Client: The target is a response regulator transcription factor from a Chloroflexota bacterium, possibly just one domain of it: MEPVTVLIVDDCPAARDGIRSILKTHADIRVVGEAEDALSGLEQALRLKPRIVLMDFQMPGTDVAEATRLVKESSPGTKVLGMLVHSAHIAPALAAGADGYLMKDAGRRELCRKILETAGGF

The starting binder is a nanobody: QVQLVETGGGLVQAGGSLRLSCAASGRSISGYNMAWFRQAPGTEREFVALIFPRGAAIYADSVKGRFVISRDNDKNMAYLQMNSLKSEDTAIYYCGAPDYRILSGVKKAGGYEYWGQGTQVTVSS

Predicted starting complex, target first:
């Protein structure tokens, strides 16, 4: 059984490091790439075709919403999991086409569970 | 500011192939997406394909599997390989470049500030 492939898109290096450290301890999840902005995230998603994109919706501007929309259009097997700080961003993330969301203050078990749950919904 | 020049158009029989080139000058394209659009008489410019700086591409449904967009950042060039051409592919083909690095409108003509003069592709039966 192949692990769920994950692309991490977040402009904060410490956030990416933390997520990667959590995910590398889980045998059913594999990080296949990282991006620091929405444009690079979209390009890598189209190239790598990961099962999951962890998309930080705290990155500035409408570029994150458009990147999400284009991932869903151009890589339909890819799920987008929105990483949020504020609940006010839930509706915009879902409107952009995110398949789910997680608050960034959630614990490590919830992160891994949400990834596997979202991937299983194919 | 960037100047774009398309070449490689011409007359070709249905089922044939052409390769279009887009030469850019005045600015490096290496950090920017590049796109091809086409326009038949009496229509608006229609999205054909775009290619991101590191080579990922998006295609219009009407050309998927037949056309291949590519780029050579060192030569400041973008290309469109057109295979299995059909009469409905007849159009003037334009290369487009954006003013800056944003995602809004990347599949719309309005998202591109710089255009070449166009090159005519005519597909005969």
């Amino acid at each position: 059984m192949e692990p769920v492939t994950v692309l991490i898109v977040d402009d904060c290096p410490a956030a990416r490091d933390g997520i990667r450290s959590i995910l590398k301890t889980h045998a059913d999840i594999r990080v296949v790439g990282e991006a620091e902005d929405a444009l690079s995230g979209l390009e890598q998603a189209l190239r790598l075709k990961p099962r999951i994109v962890l998309m930080d919706f705290q990155m500035p501007g409408t570029d994150v919403a458009e990147a999400t929309r284009l991932v869903k259009e151009s890589s339909p097997g890819t799920k987008v999991l929105g990483m949020l700080v504020h609940s006010a961003h839930i509706a915009p993330a879902l409107a952009a086409g995110a398949d789910g969301y997680l608050m960034k203050d959630a614990g490590r078990r919830e992160l891994c569970r949400k990834i596997l749950e979202t991937a299983g919904g194919f | 500011q960037v100047q774009l020049v398309e070449t490689g158009g011409g007359l070709v029989q249905a089922g044939g192939s052409l390769r279009l080139s887009c030469a850019a000058s005045g600015r490096s394209i290496s950090g920017y997406n590049m796109a091809w659009f086409r326009q038949a008489p009496g229509t608006e410019r229609e999205f054909v394909a775009l290619i991101f700086p590191r080579g990922a591409a998006i295609y219009a449904d009407s050309v998927k599997g037949r056309f291949v967009i590519s780029r050579d950042n060192d030569k400041n060039m973008a290309y469109l390989q057109m295979n299995s051409l059909k009469s409905e592919d007849t159009a003037i083909y334009y290369c487009g470049a954006p003013d800056y690095r944003i995602l809004s409108g990347v599949k719309k003509a309005g998202g591109y500030e710089y255009w070449g003069q166009g090159t005519q592709v005519t597909v005969s039966s």

Where do they meet?

Consultant: On a mostly helical surface of the target, where Leu39, Leu42, Leu46, Ala67 and Leu70 lie among the acidic Glu43, Glu66 and Glu73. The binder approaches with its CDR2 and CDR3 loops. Numbering is sequential along each chain and follows no antibody scheme. Every structure and binding effect here is computed rather than measured.

Client: In the first trial, does valine in place of the binder's Gly111 outperform the starting design?

Consultant: No, predicted performance is on par. Neither residue makes steady contact with the target from this CDR3 position, so the added bulk seems tolerated but unused. The starting design remains the running best.

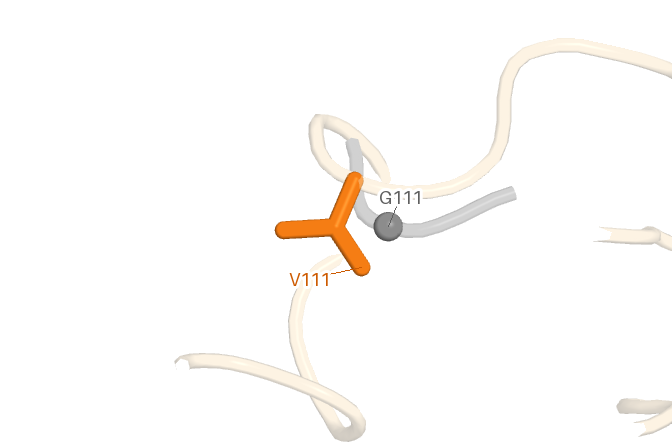
Valine in place of Gly111, with the old side chain gray and the new orange; target residues, blue in these close-ups, are too distant to appear. Dashes in these pictures mark polar contacts in a single prediction; the discussion ignores those that don't recur across predictions.

Client: Would methionine in place of Gly105 be a step backward?

Consultant: No, the prediction is more like standing still. This CDR3 glycine only grazes the target's Glu66, and the longer, oily methionine finds no lasting partner. Glycine stays.

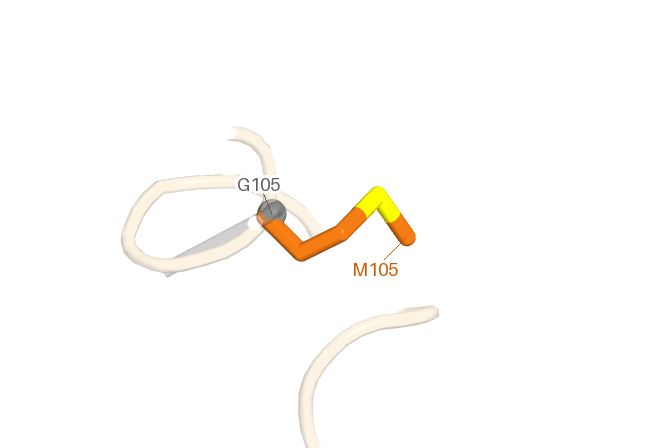
Methionine in place of Gly105, with the old binder overlaid on the new pose and no target residue near enough to draw.

Client: If the binder carried glutamine in place of Glu113, would binding get stronger?

Consultant: Yes, it is predicted to strengthen, making this the running best. Neither residue at this CDR3 position steadily touches the target, though removing a negative charge may help near an acidic site. Elsewhere, the binder's Pro53 meets the target's Leu39 and its Ala56 backbone hydrogen-bonds to Glu43, but those contacts also appeared with Val111 without a benefit.

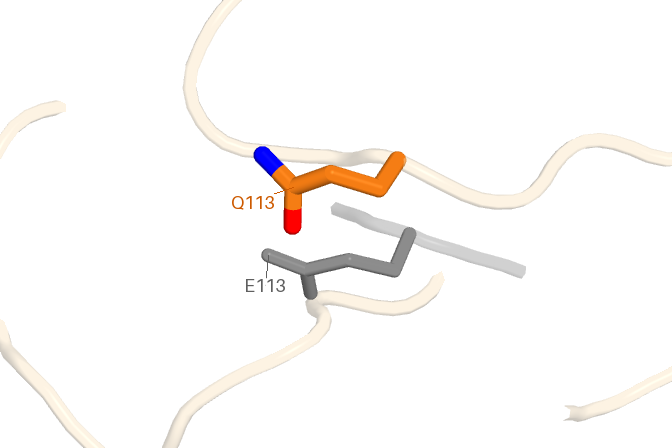
Glutamine in place of Glu113, with no target residue within drawing range.

Client: Does leucine in place of that Gln113 outperform the running best?

Consultant: No, it underperforms by a wide margin in the prediction. Leucine makes no steady target contact either, and the new Pro53 and Ala56 contacts disappear. Since leucine is also neutral, losing the charge cannot be the whole story. The position may need a polar, uncharged side chain, so glutamine stays.

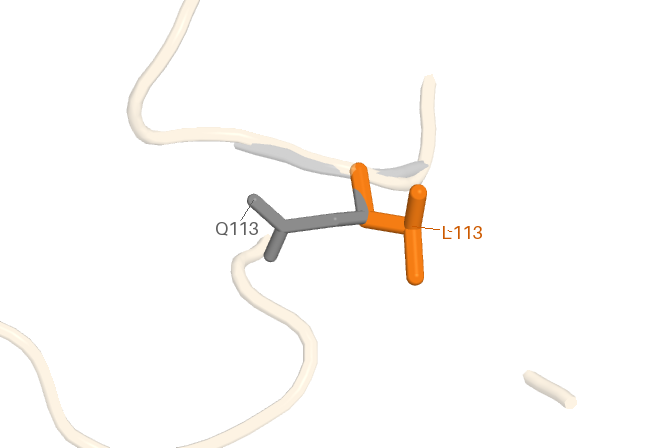
Leucine in place of Gln113, with the old binder overlaid on the new pose and no target residue close enough to show.

Client: Would threonine in place of Ala56 set the binder back?

Consultant: Yes, predicted binding worsens. In CDR2, alanine rests against the target's Glu43 and Leu46. Threonine keeps the backbone bond to Glu43 and adds a hydrogen bond, but loses Leu46. That polar gain apparently fails to repay the lost hydrophobic contact.

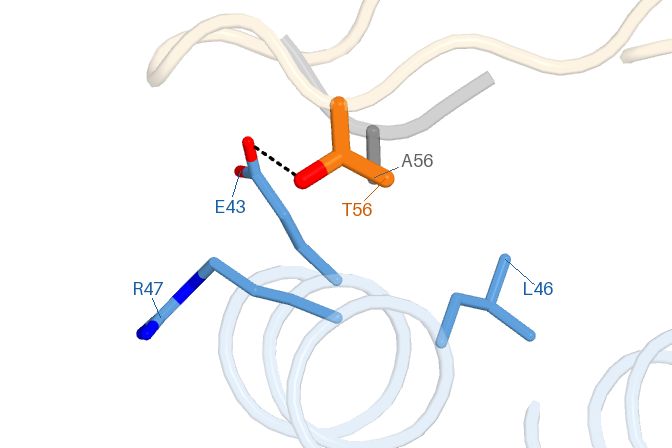
Threonine in place of Ala56, beside the target's Glu43, Leu46 and Arg47.

Client: With proline in place of Phe52, would the binder hold more tightly?

Consultant: No, it is expected to weaken sharply, and no reliable bound arrangement emerges. This CDR2 phenylalanine spans the target's Leu39, Leu42, Glu43 and Leu46. Proline lacks the broad aromatic face to cover them, and its constrained backbone may also distort the loop.

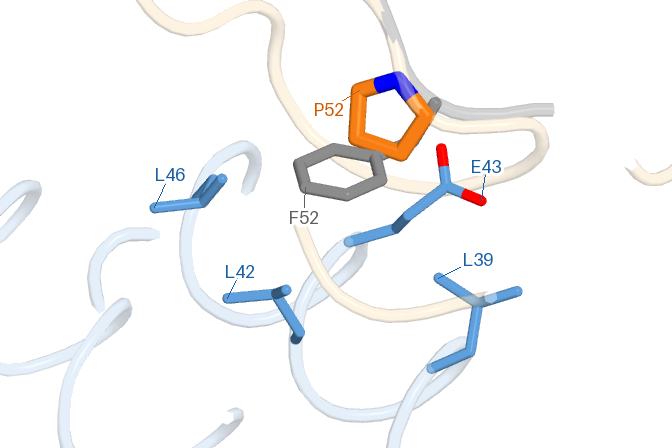
Proline in place of Phe52, overlaid on the earlier design's pose, with the target's Leu39, Leu42, Glu43 and Leu46.

Client: Is it fair to say that lysine in place of Arg54 beats the running best?

Consultant: No, it is predicted to underperform. Both residues lie against the target's Glu43 and bond to it through the CDR2 backbone. However, the binder's neighboring Pro53 loses Leu39, and Ala56 loses Glu43. Positive charge alone seems insufficient here.

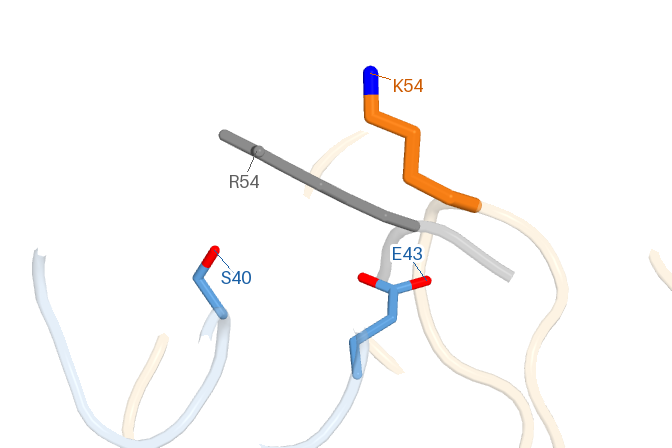
Lysine in place of Arg54, near the target's Ser40 and Glu43.

Client: Would arginine in place of Lys107 be a step backward?

Consultant: Yes, modelled binding worsens. The CDR3 lysine forms a salt bridge with the target's Glu73, whereas arginine hydrogen-bonds to Ser74 instead. The charge is unchanged, but the larger tip finds a neutral partner, probably a poorer bargain.

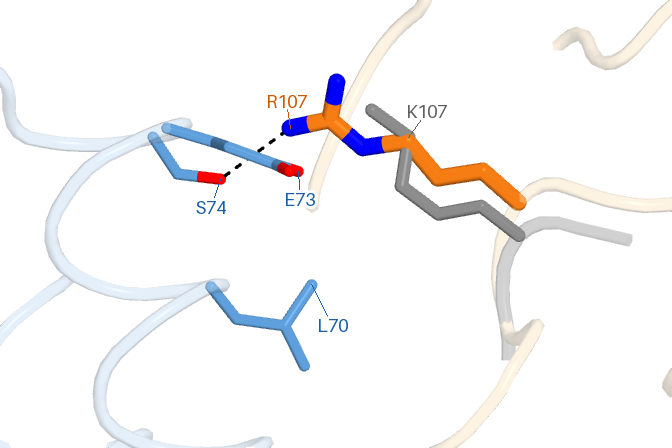
Arginine in place of Lys107, with the target's Leu70, Glu73 and Ser74.

Client: If the binder had histidine in place of Arg54, would binding strengthen?

Consultant: No, the prediction is for much weaker binding. Histidine keeps arginine's contacts with the target's Glu43 and adds a hydrogen bond, while the binder's Arg101 gains a salt bridge to the target's Asp37. These contacts do not explain the drop, and show that extra bonds need not mean a better design.

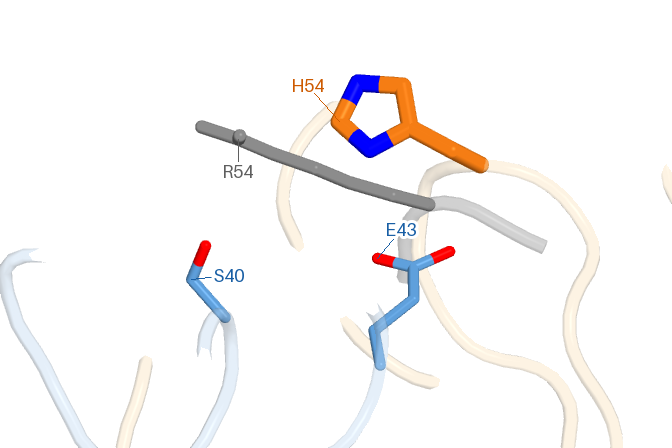
Histidine in place of Arg54, alongside the target's Ser40 and Glu43.

Client: Does glutamine in place of Arg54 outperform the running best?

Consultant: No, it falls far behind in the prediction. The contacts with the target's Glu43 persist, though the binder's Pro53 loses Leu39. Giving up arginine's reach and charge beside an acidic residue may contribute.

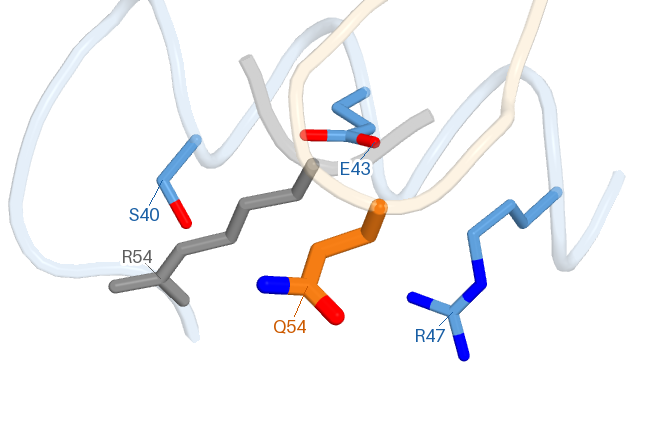
Glutamine in place of Arg54, with the target's Ser40, Glu43 and Arg47.

Client: Would glycine in place of Ile58 be a setback?

Consultant: Yes, predicted binding worsens greatly, and the binder's placement becomes uncertain. This CDR2 isoleucine leans on the target's Leu46 and Ser74. Glycine has no side chain to fill that space, so it probably removes a hydrophobic support and may loosen the backbone.

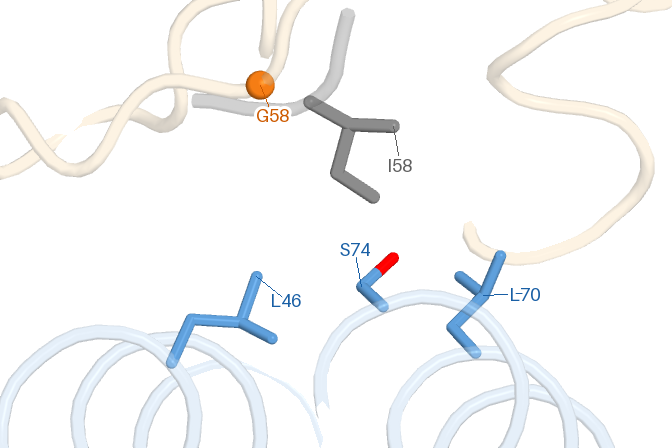
Glycine in place of Ile58, with the target's Leu46, Leu70 and Ser74.

Client: If the binder carried isoleucine in place of Pro98, would binding get stronger?

Consultant: Yes, it is expected to strengthen, and this becomes the running best. Neither residue makes steady target contact, but the binder's Tyr100 now reaches the target's Leu39 while Phe52 and Pro53 let go of it. Removing proline's constraint may let CDR3 settle differently, an indirect effect.

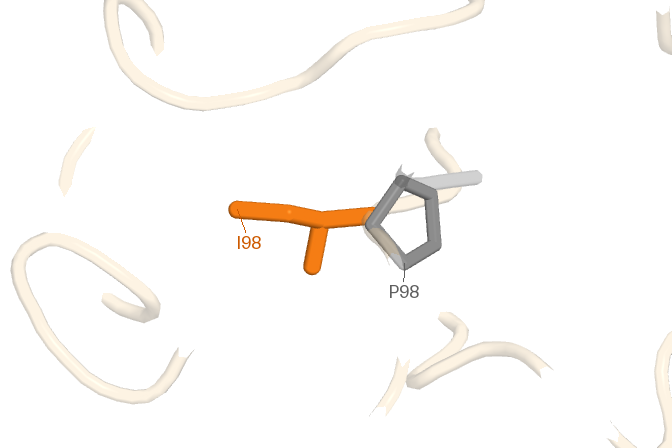
Isoleucine in place of Pro98, with no target residue near enough to draw.

Client: Does tyrosine in place of Arg54 improve on that running best?

Consultant: No, it underperforms in the prediction. It preserves arginine's contacts with the target's Glu43, while the binder's Leu103 loses Leu70. Every substitute at position 54 keeps the backbone bond yet fares worse, suggesting that arginine's combination of length, shape and charge matters in a way the contacts don't capture.

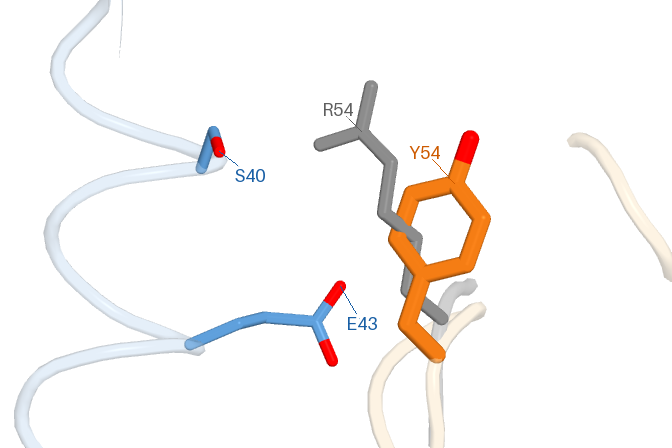
Tyrosine in place of Arg54, near the target's Ser40 and Glu43.

Client: Would histidine in place of Ala56 be a step backward?

Consultant: Yes, a large one by prediction, with no dependable pose. Alanine fits against the target's Glu43 and Leu46, where an imidazole ring probably lacks room. Together with the threonine trial, this points to a small, nonpolar side chain.

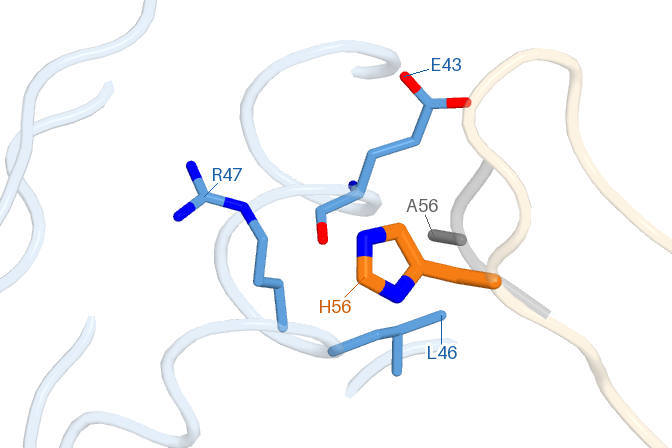
Histidine in place of Ala56, with the target's Glu43, Leu46 and Arg47.

Client: With lysine in place of Tyr100, would binding strengthen?

Consultant: Yes, it is computed to get stronger, giving a new running best. Like tyrosine, this CDR3 lysine lies against the target's Leu39, and the binder's Phe52 and Pro53 regain that leucine. The slimmer chain may leave them room. Its charge may also suit the acidic site, although no salt bridge appears.

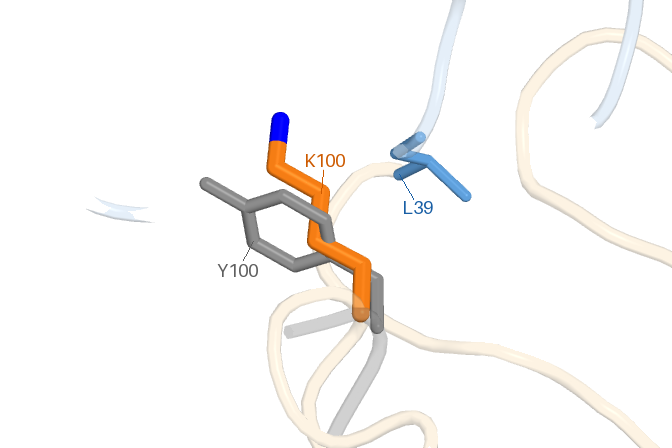
Lysine in place of Tyr100, next to the target's Leu39.

Client: Does threonine in place of Phe52 outperform the running best?

Consultant: No, it is predicted to underperform. Threonine still touches the target's Leu39 and Glu43, adding a hydrogen bond to the latter, but loses Leu42 and Leu46. The binder's Gly55 and Ala56 also lose their backbone bonds to Glu43. The aromatic ring likely both covers the leucines and positions the loop.

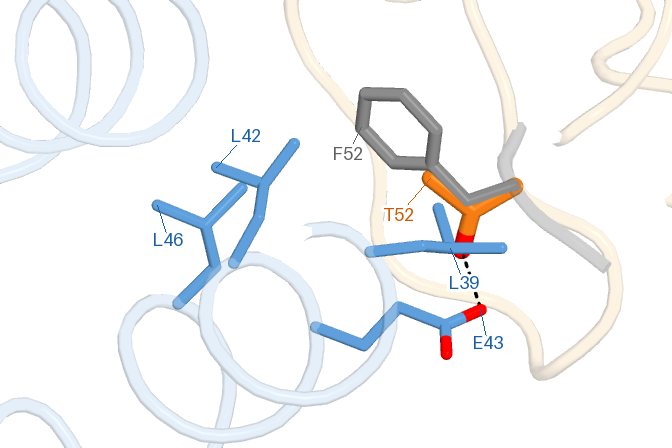
Threonine in place of Phe52, with the target's Leu39, Leu42, Glu43 and Leu46.

Client: Which design is best overall?

Consultant: The one with glutamine in place of Glu113, isoleucine in place of Pro98 and lysine in place of Tyr100. It is predicted to bind far better than the start, with a confidently modelled interface.

Its sequence is: QVQLVETGGGLVQAGGSLRLSCAASGRSISGYNMAWFRQAPGTEREFVALIFPRGAAIYADSVKGRFVISRDNDKNMAYLQMNSLKSEDTAIYYCGAIDKRILSGVKKAGGYQYWGQGTQVTVSS

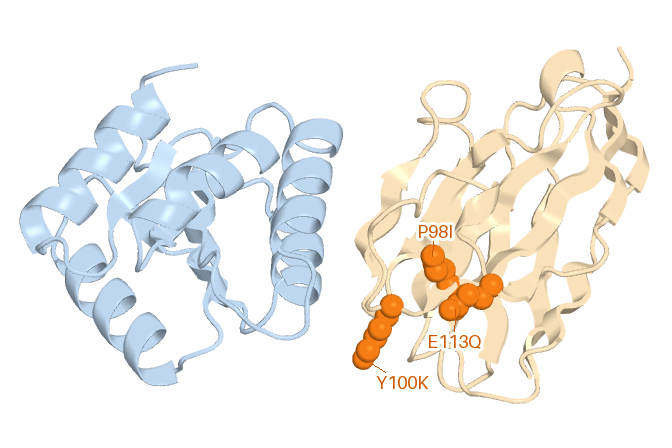
The whole final complex, with the target pale blue, the binder pale orange and the side chains that differ from the start as orange spheres.

Client: So what does this target want from a binder?

Consultant: The predictions favor hydrophobic cover for its leucines and well-placed partners for its glutamates. In CDR2, that means aromatic Phe52 across the target's Leu39, Leu42 and Leu46, with small Ala56 and branched Ile58 against Leu46. The backbone of binder residues 54 to 56 holds the target's Glu43, with arginine preferred at 54.

In CDR3, they favor Lys100 against the target's Leu39 and Lys107 paired with Glu73. The binder's Leu103 covers Leu42 and Ala67, and Val106 covers Leu70, though neither is tested by replacement. Away from direct contact, isoleucine is favored over proline at 98, and glutamine over glutamate or leucine at 113.

The predictions disfavor shrinking Phe52 or Ile58, enlarging Ala56, trading hydrophobic contact for an extra hydrogen bond, and treating lysine and arginine as interchangeable.